# Walk-Through: Redesigning a Minibinder Against a Bacterial Exonuclease Domain-Containing Protein

Target, a bacterial exonuclease domain-containing protein: MKLFDPSLRINLNRQNFELDEFIMIDVEASGLRHSSYPVEVAFASSTAAQANFLIKPTSEWLEKGEWDKNAEKLHGLSQQQLLQHGDNIVNVAQQLNKYLCGKLVLCNDLTYDGAWLSQLFKAANTSVTFHLMDLSALFDFWGEQKTKVFKEEYGKTLNTNEHRALPDAKRFVETYQAL

Starting design, a 94-residue minibinder: GRAYFALFRSRRLADADDEDDDEVEIDEDDDYLVIRYRGIEYEVDLGEVRRAAARLSAEEREALKEAFQQIKELLKQNPNAGLFALMVLLRRLA

Every structure and outcome below was computed by a model that predicts each complex and scores its interface; nothing was measured. All substitutions were made in the binder, never in the target.

The site on the target combined greasy and polar surfaces. Its hydrophobic part included Phe17, Leu19, Leu104, Leu138 and Phe141, near a strand running through His131, Leu132 and Met133. Asp140 and Ser136 offered polar partners, while Gly102 and Lys103 lay in a loop at one edge. In the starting design, the binder's last helix supplied much of the contact: Phe84 sat among the hydrophobic residues, and Asn80 hydrogen-bonded to Ser136 and Asp140. Near the binder's other end, Tyr4, Phe5 and Phe8 lay against His131.

## 1. L74P + A81T + V88T

The first variant changed three helical positions of the starting design, which served as the baseline. Leu74 had rested on the target's Phe141, Ala81 on Asp140 and Phe141, and Val88 on Phe17.

The variant ranked far lower, so the baseline was unchanged. The model found no dependable placement for the new side chains. Proline commonly disrupts helices, which may have contributed, but the three substitutions were not separated.

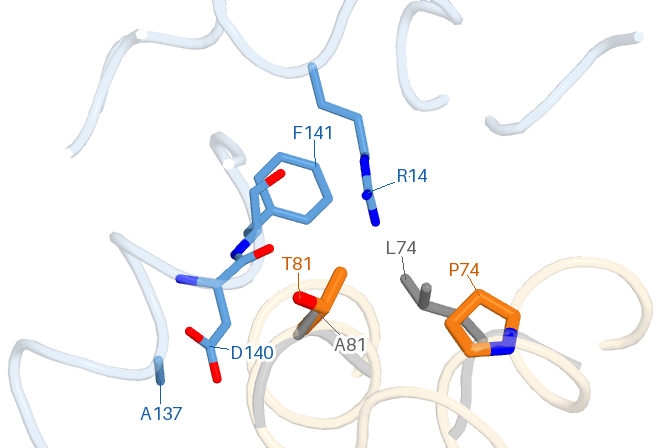
Close-up of A81T and L74P laid onto the earlier design's pose, with target residues Arg14, Ala137, Asp140 and Phe141; old side chains are gray, new ones orange and the target's blue. Here and below, any dashes link polar atoms that lie close in one sampled model; a bond that most other predictions lack is treated as absent in the text.

## 2. A81R

This variant changed Ala81 alone, again from the starting design. The small alanine had sat against the target's Asp140 and Phe141.

Arginine was predicted to destabilize the complex severely, and the baseline stayed put. Again, no reliable pose emerged. One possible cause is the positive charge arriving close to the target's own Arg14.

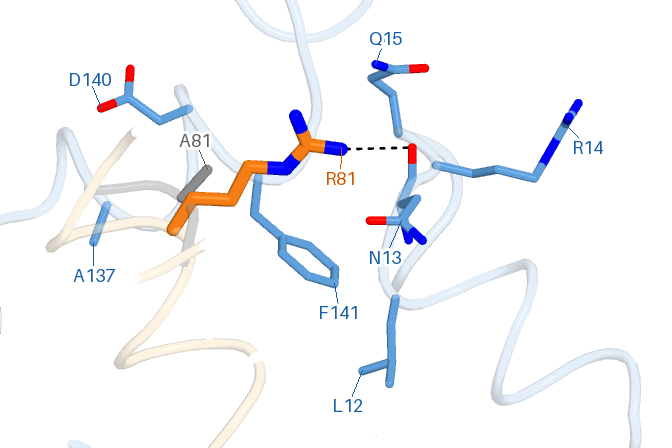
Close-up of A81R, with nearby target residues including Arg14, Asp140 and Phe141.

## 3. R91M

Arg91, on the last helix, had hydrogen-bonded through its side chain to the backbone of the target's Gly102 and lain against Lys103. Methionine replaced it.

The variant ranked higher than the starting design and became the baseline. Met91 kept the contact with Lys103 and added Leu104. The likely reason is that an uncharged, hydrophobic side chain suited Leu104 and removed a positive charge from beside Lys103, outweighing the lost hydrogen bond.

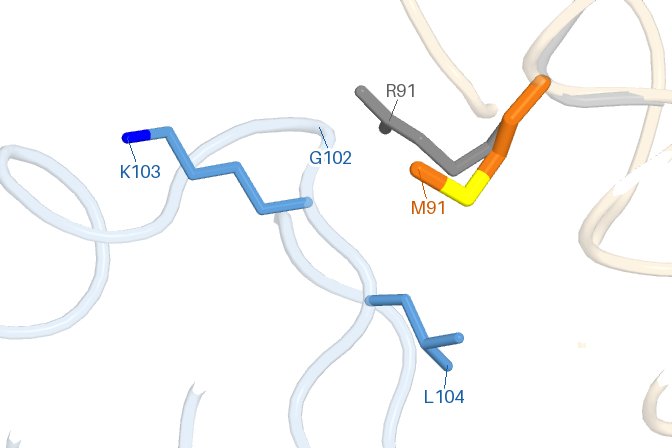
Close-up of R91M, with target residues Gly102, Lys103 and Leu104.

## 4. L74F + R92E + L93K

With R91M in place, three more positions changed. Leu74 had touched the target's Arg14, Arg92 had formed a salt bridge with Asp20, and Leu93 had packed against Phe4.

Together, these substitutions were predicted to destabilize the complex, and the R91M design remained the baseline. All three new side chains made only marginal contacts. The pose moved, gaining Tyr42 contacts with Leu132 and Met133 but losing Tyr4 from His131 and Ala81 from Phe141. Reversing the charge at position 92 probably hurt, since it ended the salt bridge, though its share of the effect is unknown.

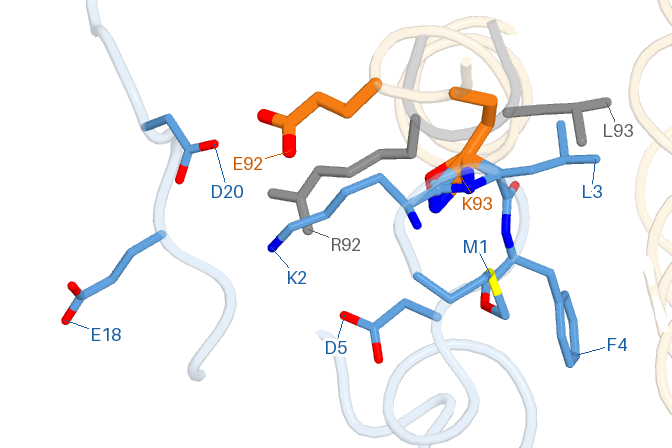
Close-up of R92E and L93K, with target residues Met1, Lys2, Leu3, Phe4, Asp5, Glu18 and Asp20.

## 5. N78Y

Asn78, in a loop just before the last helix, had rested against the target's Asp140. Here it became tyrosine, with nothing else altered.

The variant ranked lower, leaving the baseline as it was. Tyr78 held no lasting contact with the target. Its bulk may have been hard to fit where the smaller asparagine had reached Asp140.

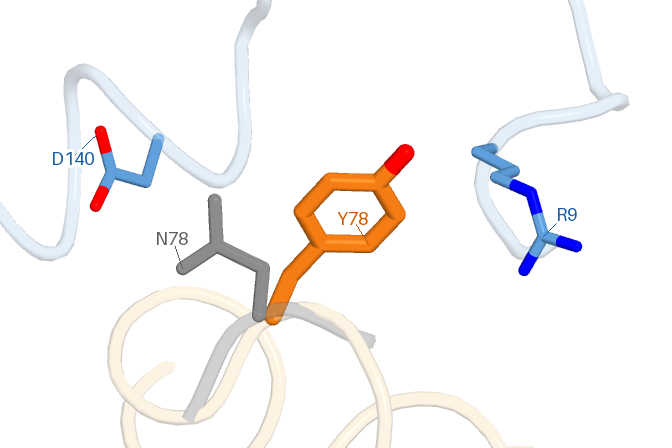
Close-up of N78Y, with target residues Arg9 and Asp140.

## 6. F84E

Phe84 had been surrounded by the target's Phe17, Leu19, Leu104, Ala137, Leu138 and Phe141. This variant put glutamate there.

The complex was predicted to be strongly destabilized, and the substitution was not kept. The model could no longer place the residue with confidence. A negative charge is poorly suited to such hydrophobic surroundings, which probably explains the result.

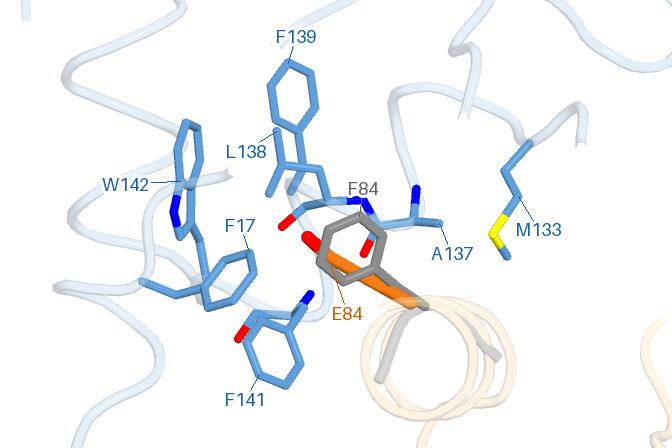
Close-up of F84E laid onto the earlier design's pose, with nearby target residues including Phe17, Ala137, Leu138 and Phe141.

## 7. R12F

On the binder's first strand, Arg12 had leaned on the target's Gly114 and Ala115. Phenylalanine took its place.

This variant was predicted to stabilize the complex and became the baseline, now carrying R91M + R12F. Phe12 reached Leu117, Ser118, Phe121, Val128 and Leu132. The pose also shifted: Ser10 gained a hydrogen bond to His131, and Arg38 gained contacts with Leu110 and Thr111, while Ala81 lost Phe141. An aromatic side chain among mostly hydrophobic neighbors is the likeliest source of the gain.

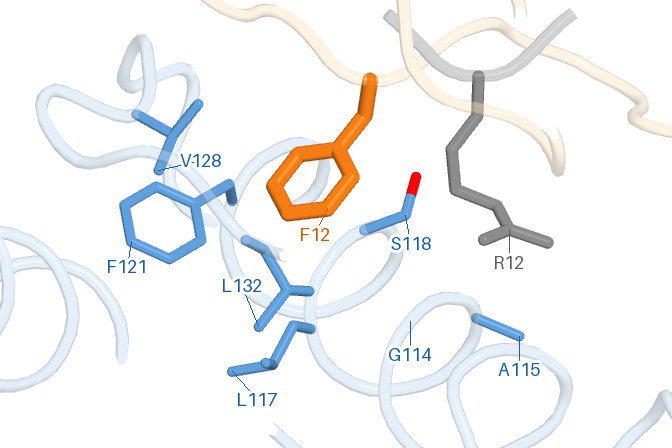
Close-up of R12F, with target residues Gly114, Ala115, Leu117, Ser118, Phe121, Val128 and Leu132.

## 8. G1W + R55V + A81Y

Gly1 and Arg55 had no lasting contact with the target, while Ala81 touched Asp140. All three were replaced together.

The variant ranked level with the baseline, which was retained. Trp1 settled on Gly102, and Tyr81 hydrogen-bonded to Arg14 while also touching Asp140 and Phe141; Val55 touched nothing. Elsewhere, Asn78 lost Asp140, Ala67 lost Ser7 and Leu89 lost Pro6. These losses may have offset the gains.

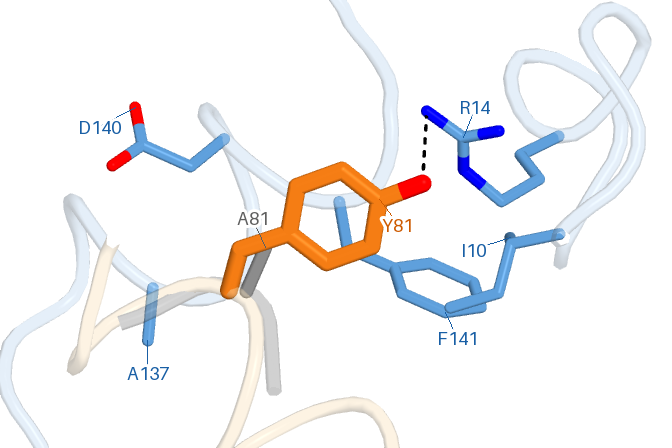
Close-up of A81Y, with target residues Ile10, Arg14, Ala137, Asp140 and Phe141.

## 9. S10A

Ser10, on the same strand as Phe12, had hydrogen-bonded to the target's His131. Alanine removed only its hydroxyl group.

Small as the substitution was, the variant ranked far lower, and the baseline stood. Ala10 made no steady contact, Phe12 lost Phe121, Ile40 lost Leu132, and Tyr42 lost Met133. The missing hydrogen bond is the probable starting point for these losses.

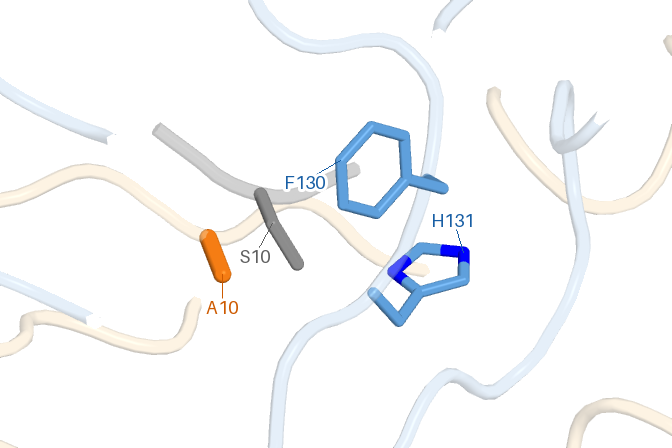
Close-up of S10A, with target residues Phe130 and His131.

## 10. Y4L + F12V + L83V

Tyr4 had touched the target's Cys101, Phe12 its hydrophobic patch from Leu117 to Leu132, and Leu83 its Met133. Each received a smaller side chain.

The combination was predicted to destabilize the complex, so R91M + R12F remained the baseline. Leu4 moved to His131 and Val83 kept Met133, but Val12 made only a slight contact with Gly114. Ser10 and Arg38 also lost their partners as the pose shifted. Valine was probably too small to fill phenylalanine's place, although the variant does not isolate that effect.

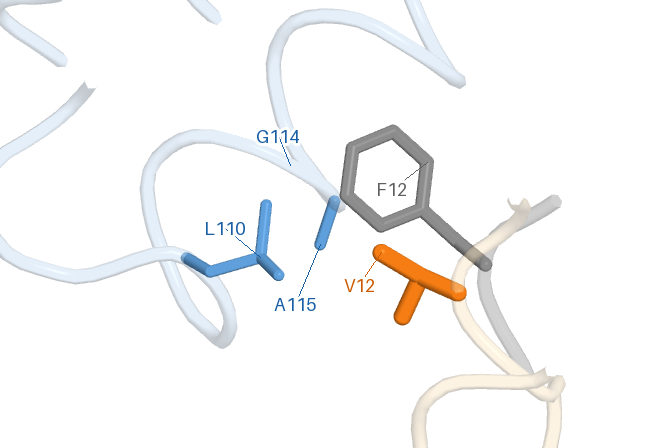
Close-up of F12V with the old binder laid onto the new pose, showing target residues Leu110, Gly114 and Ala115.

## 11. Y4I + D21R + L64D

Tyr4 again started against Cys101. Asp21 had no steady partner, and Leu64 rested on the target's Phe4.

The outcome was essentially unchanged, and the baseline was kept. Ile4 packed against Gly102, while Arg21 and Asp64 found no lasting contact. Ala67 picked up Phe4 as Leu64's contact vanished, which may have softened that loss.

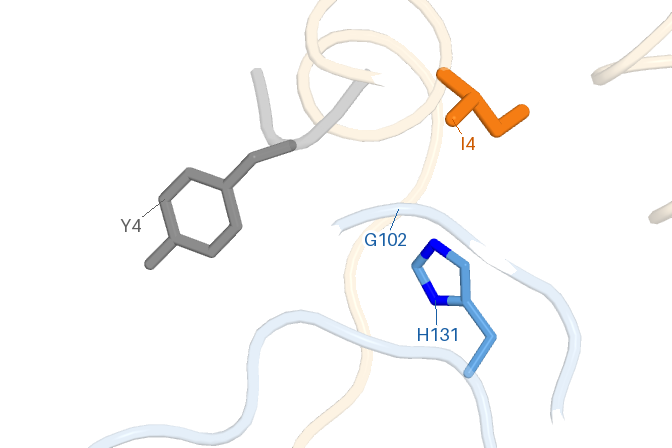
Close-up of Y4I with the old binder laid onto the new pose, showing target residues Gly102 and His131.

## 12. A3S + Y4H + M87A

Ala3 had grazed the target's Gly102, Tyr4 had touched Cys101, and Met87 had covered Leu104, His131 and Met133. All three were substituted at once.

This variant ranked higher, and all three substitutions joined R91M + R12F in the baseline. His4 hydrogen-bonded through its side chain to the backbone of Gly102. Ala87 kept only Leu104, and Ser3 had no steady contact. The new polar contact from His4 may have helped, but the gain cannot be assigned to one substitution.

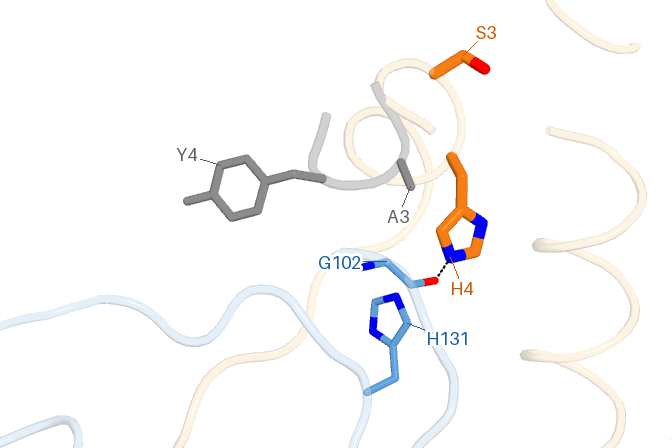
Close-up of Y4H and A3S with the old binder laid onto the new pose, showing target residues Gly102 and His131.

## 13. F8P

Phe8, on the first strand, had lain against the target's His131. Proline replaced it.

The variant was predicted to be far less stable as a complex, and the baseline held. Pro8 touched nothing, and nearby contacts from His4, Phe5 and Ser10 disappeared too. Proline lacks the aromatic ring and often disrupts strands, a plausible cause of this wider loss.

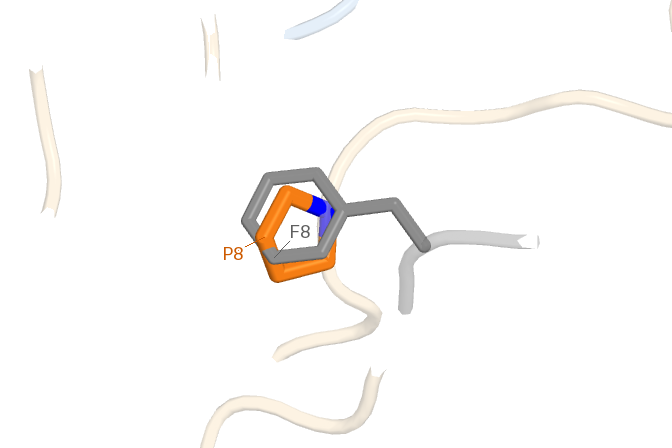
Close-up of F8P with the old binder laid onto the new pose, where no target residue is close enough to be drawn.

## 14. L13V + D18G + A87K

Leu13 and Asp18 had made only fleeting contacts, with the target's Ser118 and His34. Ala87 had rested on Leu104.

This combination ranked lower and was set aside. Lys87 did gain contacts, including a side-chain hydrogen bond to the backbone of Gly102, and it touched Leu104, His131 and Met133. But His4 lost Gly102, Phe5 lost Thr129, and Ala81 lost Phe141. The longer lysine may have displaced His4, though the other two substitutions cloud the picture.

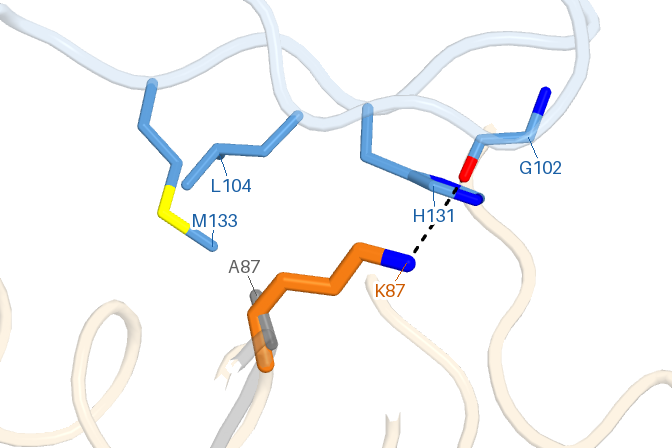
Close-up of A87K, with target residues Gly102, Leu104, His131 and Met133.

## 15. N78R + L83T + L89Y

Asn78 had hydrogen-bonded to the target's Asp140, Leu83 had packed on Met133, and Leu89 on Leu3 and Phe4.

Changing all three was predicted to destabilize the complex greatly, and the baseline remained. The binder adopted a different pose. Arg78 only skimmed residues 101 to 103, and neither Thr83 nor Tyr89 found a steady partner. Loss of the hydrophobic contacts at 83 and 89 may have contributed, but no single substitution can be blamed.

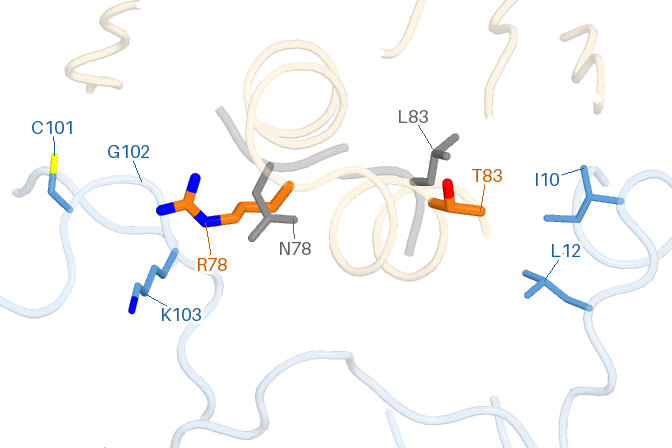
Close-up of N78R and L83T with the old binder laid onto the new pose, showing target residues Ile10, Leu12, Cys101, Gly102 and Lys103.

## 16. R92L

By this stage, Arg92 had only loose contacts with target residues at 1 to 3, 17 and 18. Leucine replaced it.

The variant ranked about even with the baseline, which was not updated. Leu92 had no steady contact, so there was probably little left at this position to lose.

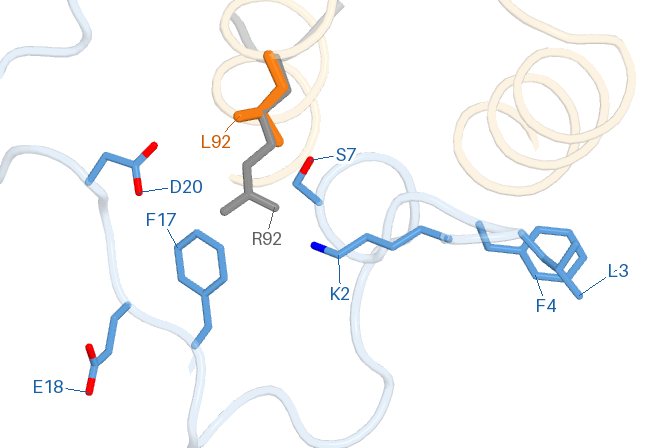
Close-up of R92L, with target residues Lys2, Leu3, Phe4, Ser7, Phe17, Glu18 and Asp20.

## 17. D21Y

Asp21, in a binder loop, had scarcely met the target's Thr111. Tyrosine was tried there alone.

No meaningful change was predicted, and the substitution was not adopted. Tyr21 packed on Thr111 and hydrogen-bonded to its backbone, so the contacts alone do not explain the flat result.

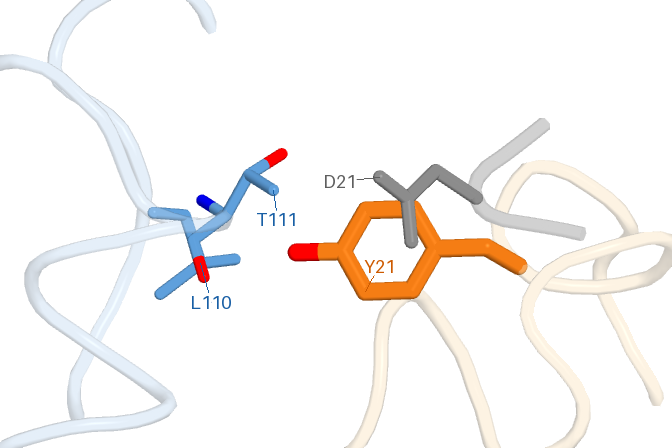
Close-up of D21Y, with target residues Leu110 and Thr111.

## The final design

The overall best was the variant from trial 12, carrying A3S + Y4H + R12F + M87A + R91M. It ranked far higher than the starting design, though whether it truly binds is unknown.

Final design: GRSHFALFRSRFLADADDEDDDEVEIDEDDDYLVIRYRGIEYEVDLGEVRRAAARLSAEEREALKEAFQQIKELLKQNPNAGLFALAVLLMRLA

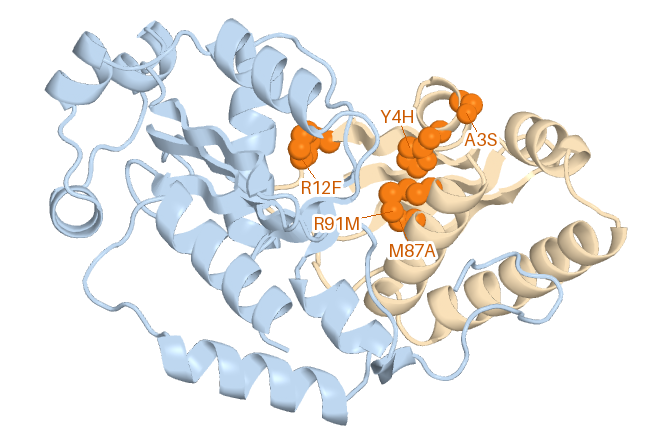
The whole final complex, with the target pale blue, the binder pale orange, and the side chains that differ from the start shown as orange spheres.

## What this target wants from a binder

The predictions favor a large aromatic residue at binder position 84, buried among the target's Phe17, Leu104, Leu138 and Phe141; a charge there should be avoided. They also favor phenylalanine at position 12, facing Leu117, Phe121 and Leu132. Valine looked too small, although it was tested only alongside other substitutions.

On the same strand, position 10 needs serine's hydroxyl for His131, and position 8 favors phenylalanine over proline. Position 91 suits an uncharged, hydrophobic side chain near Leu104 and Lys103. At position 78, asparagine suited Asp140 better than tyrosine; arginine also fared badly, but in a group.

Position 81 accepted alanine, and tyrosine in a combination, but arginine should be avoided beside the target's Arg14. Histidine at 4 with alanine at 87 appeared in the best design, yet their separate effects remain unresolved. Positions 21 and 92 tolerated single substitutions with little predicted effect, so they are weaker places to seek improvement. More broadly, a new contact counted for little when it cost established ones elsewhere.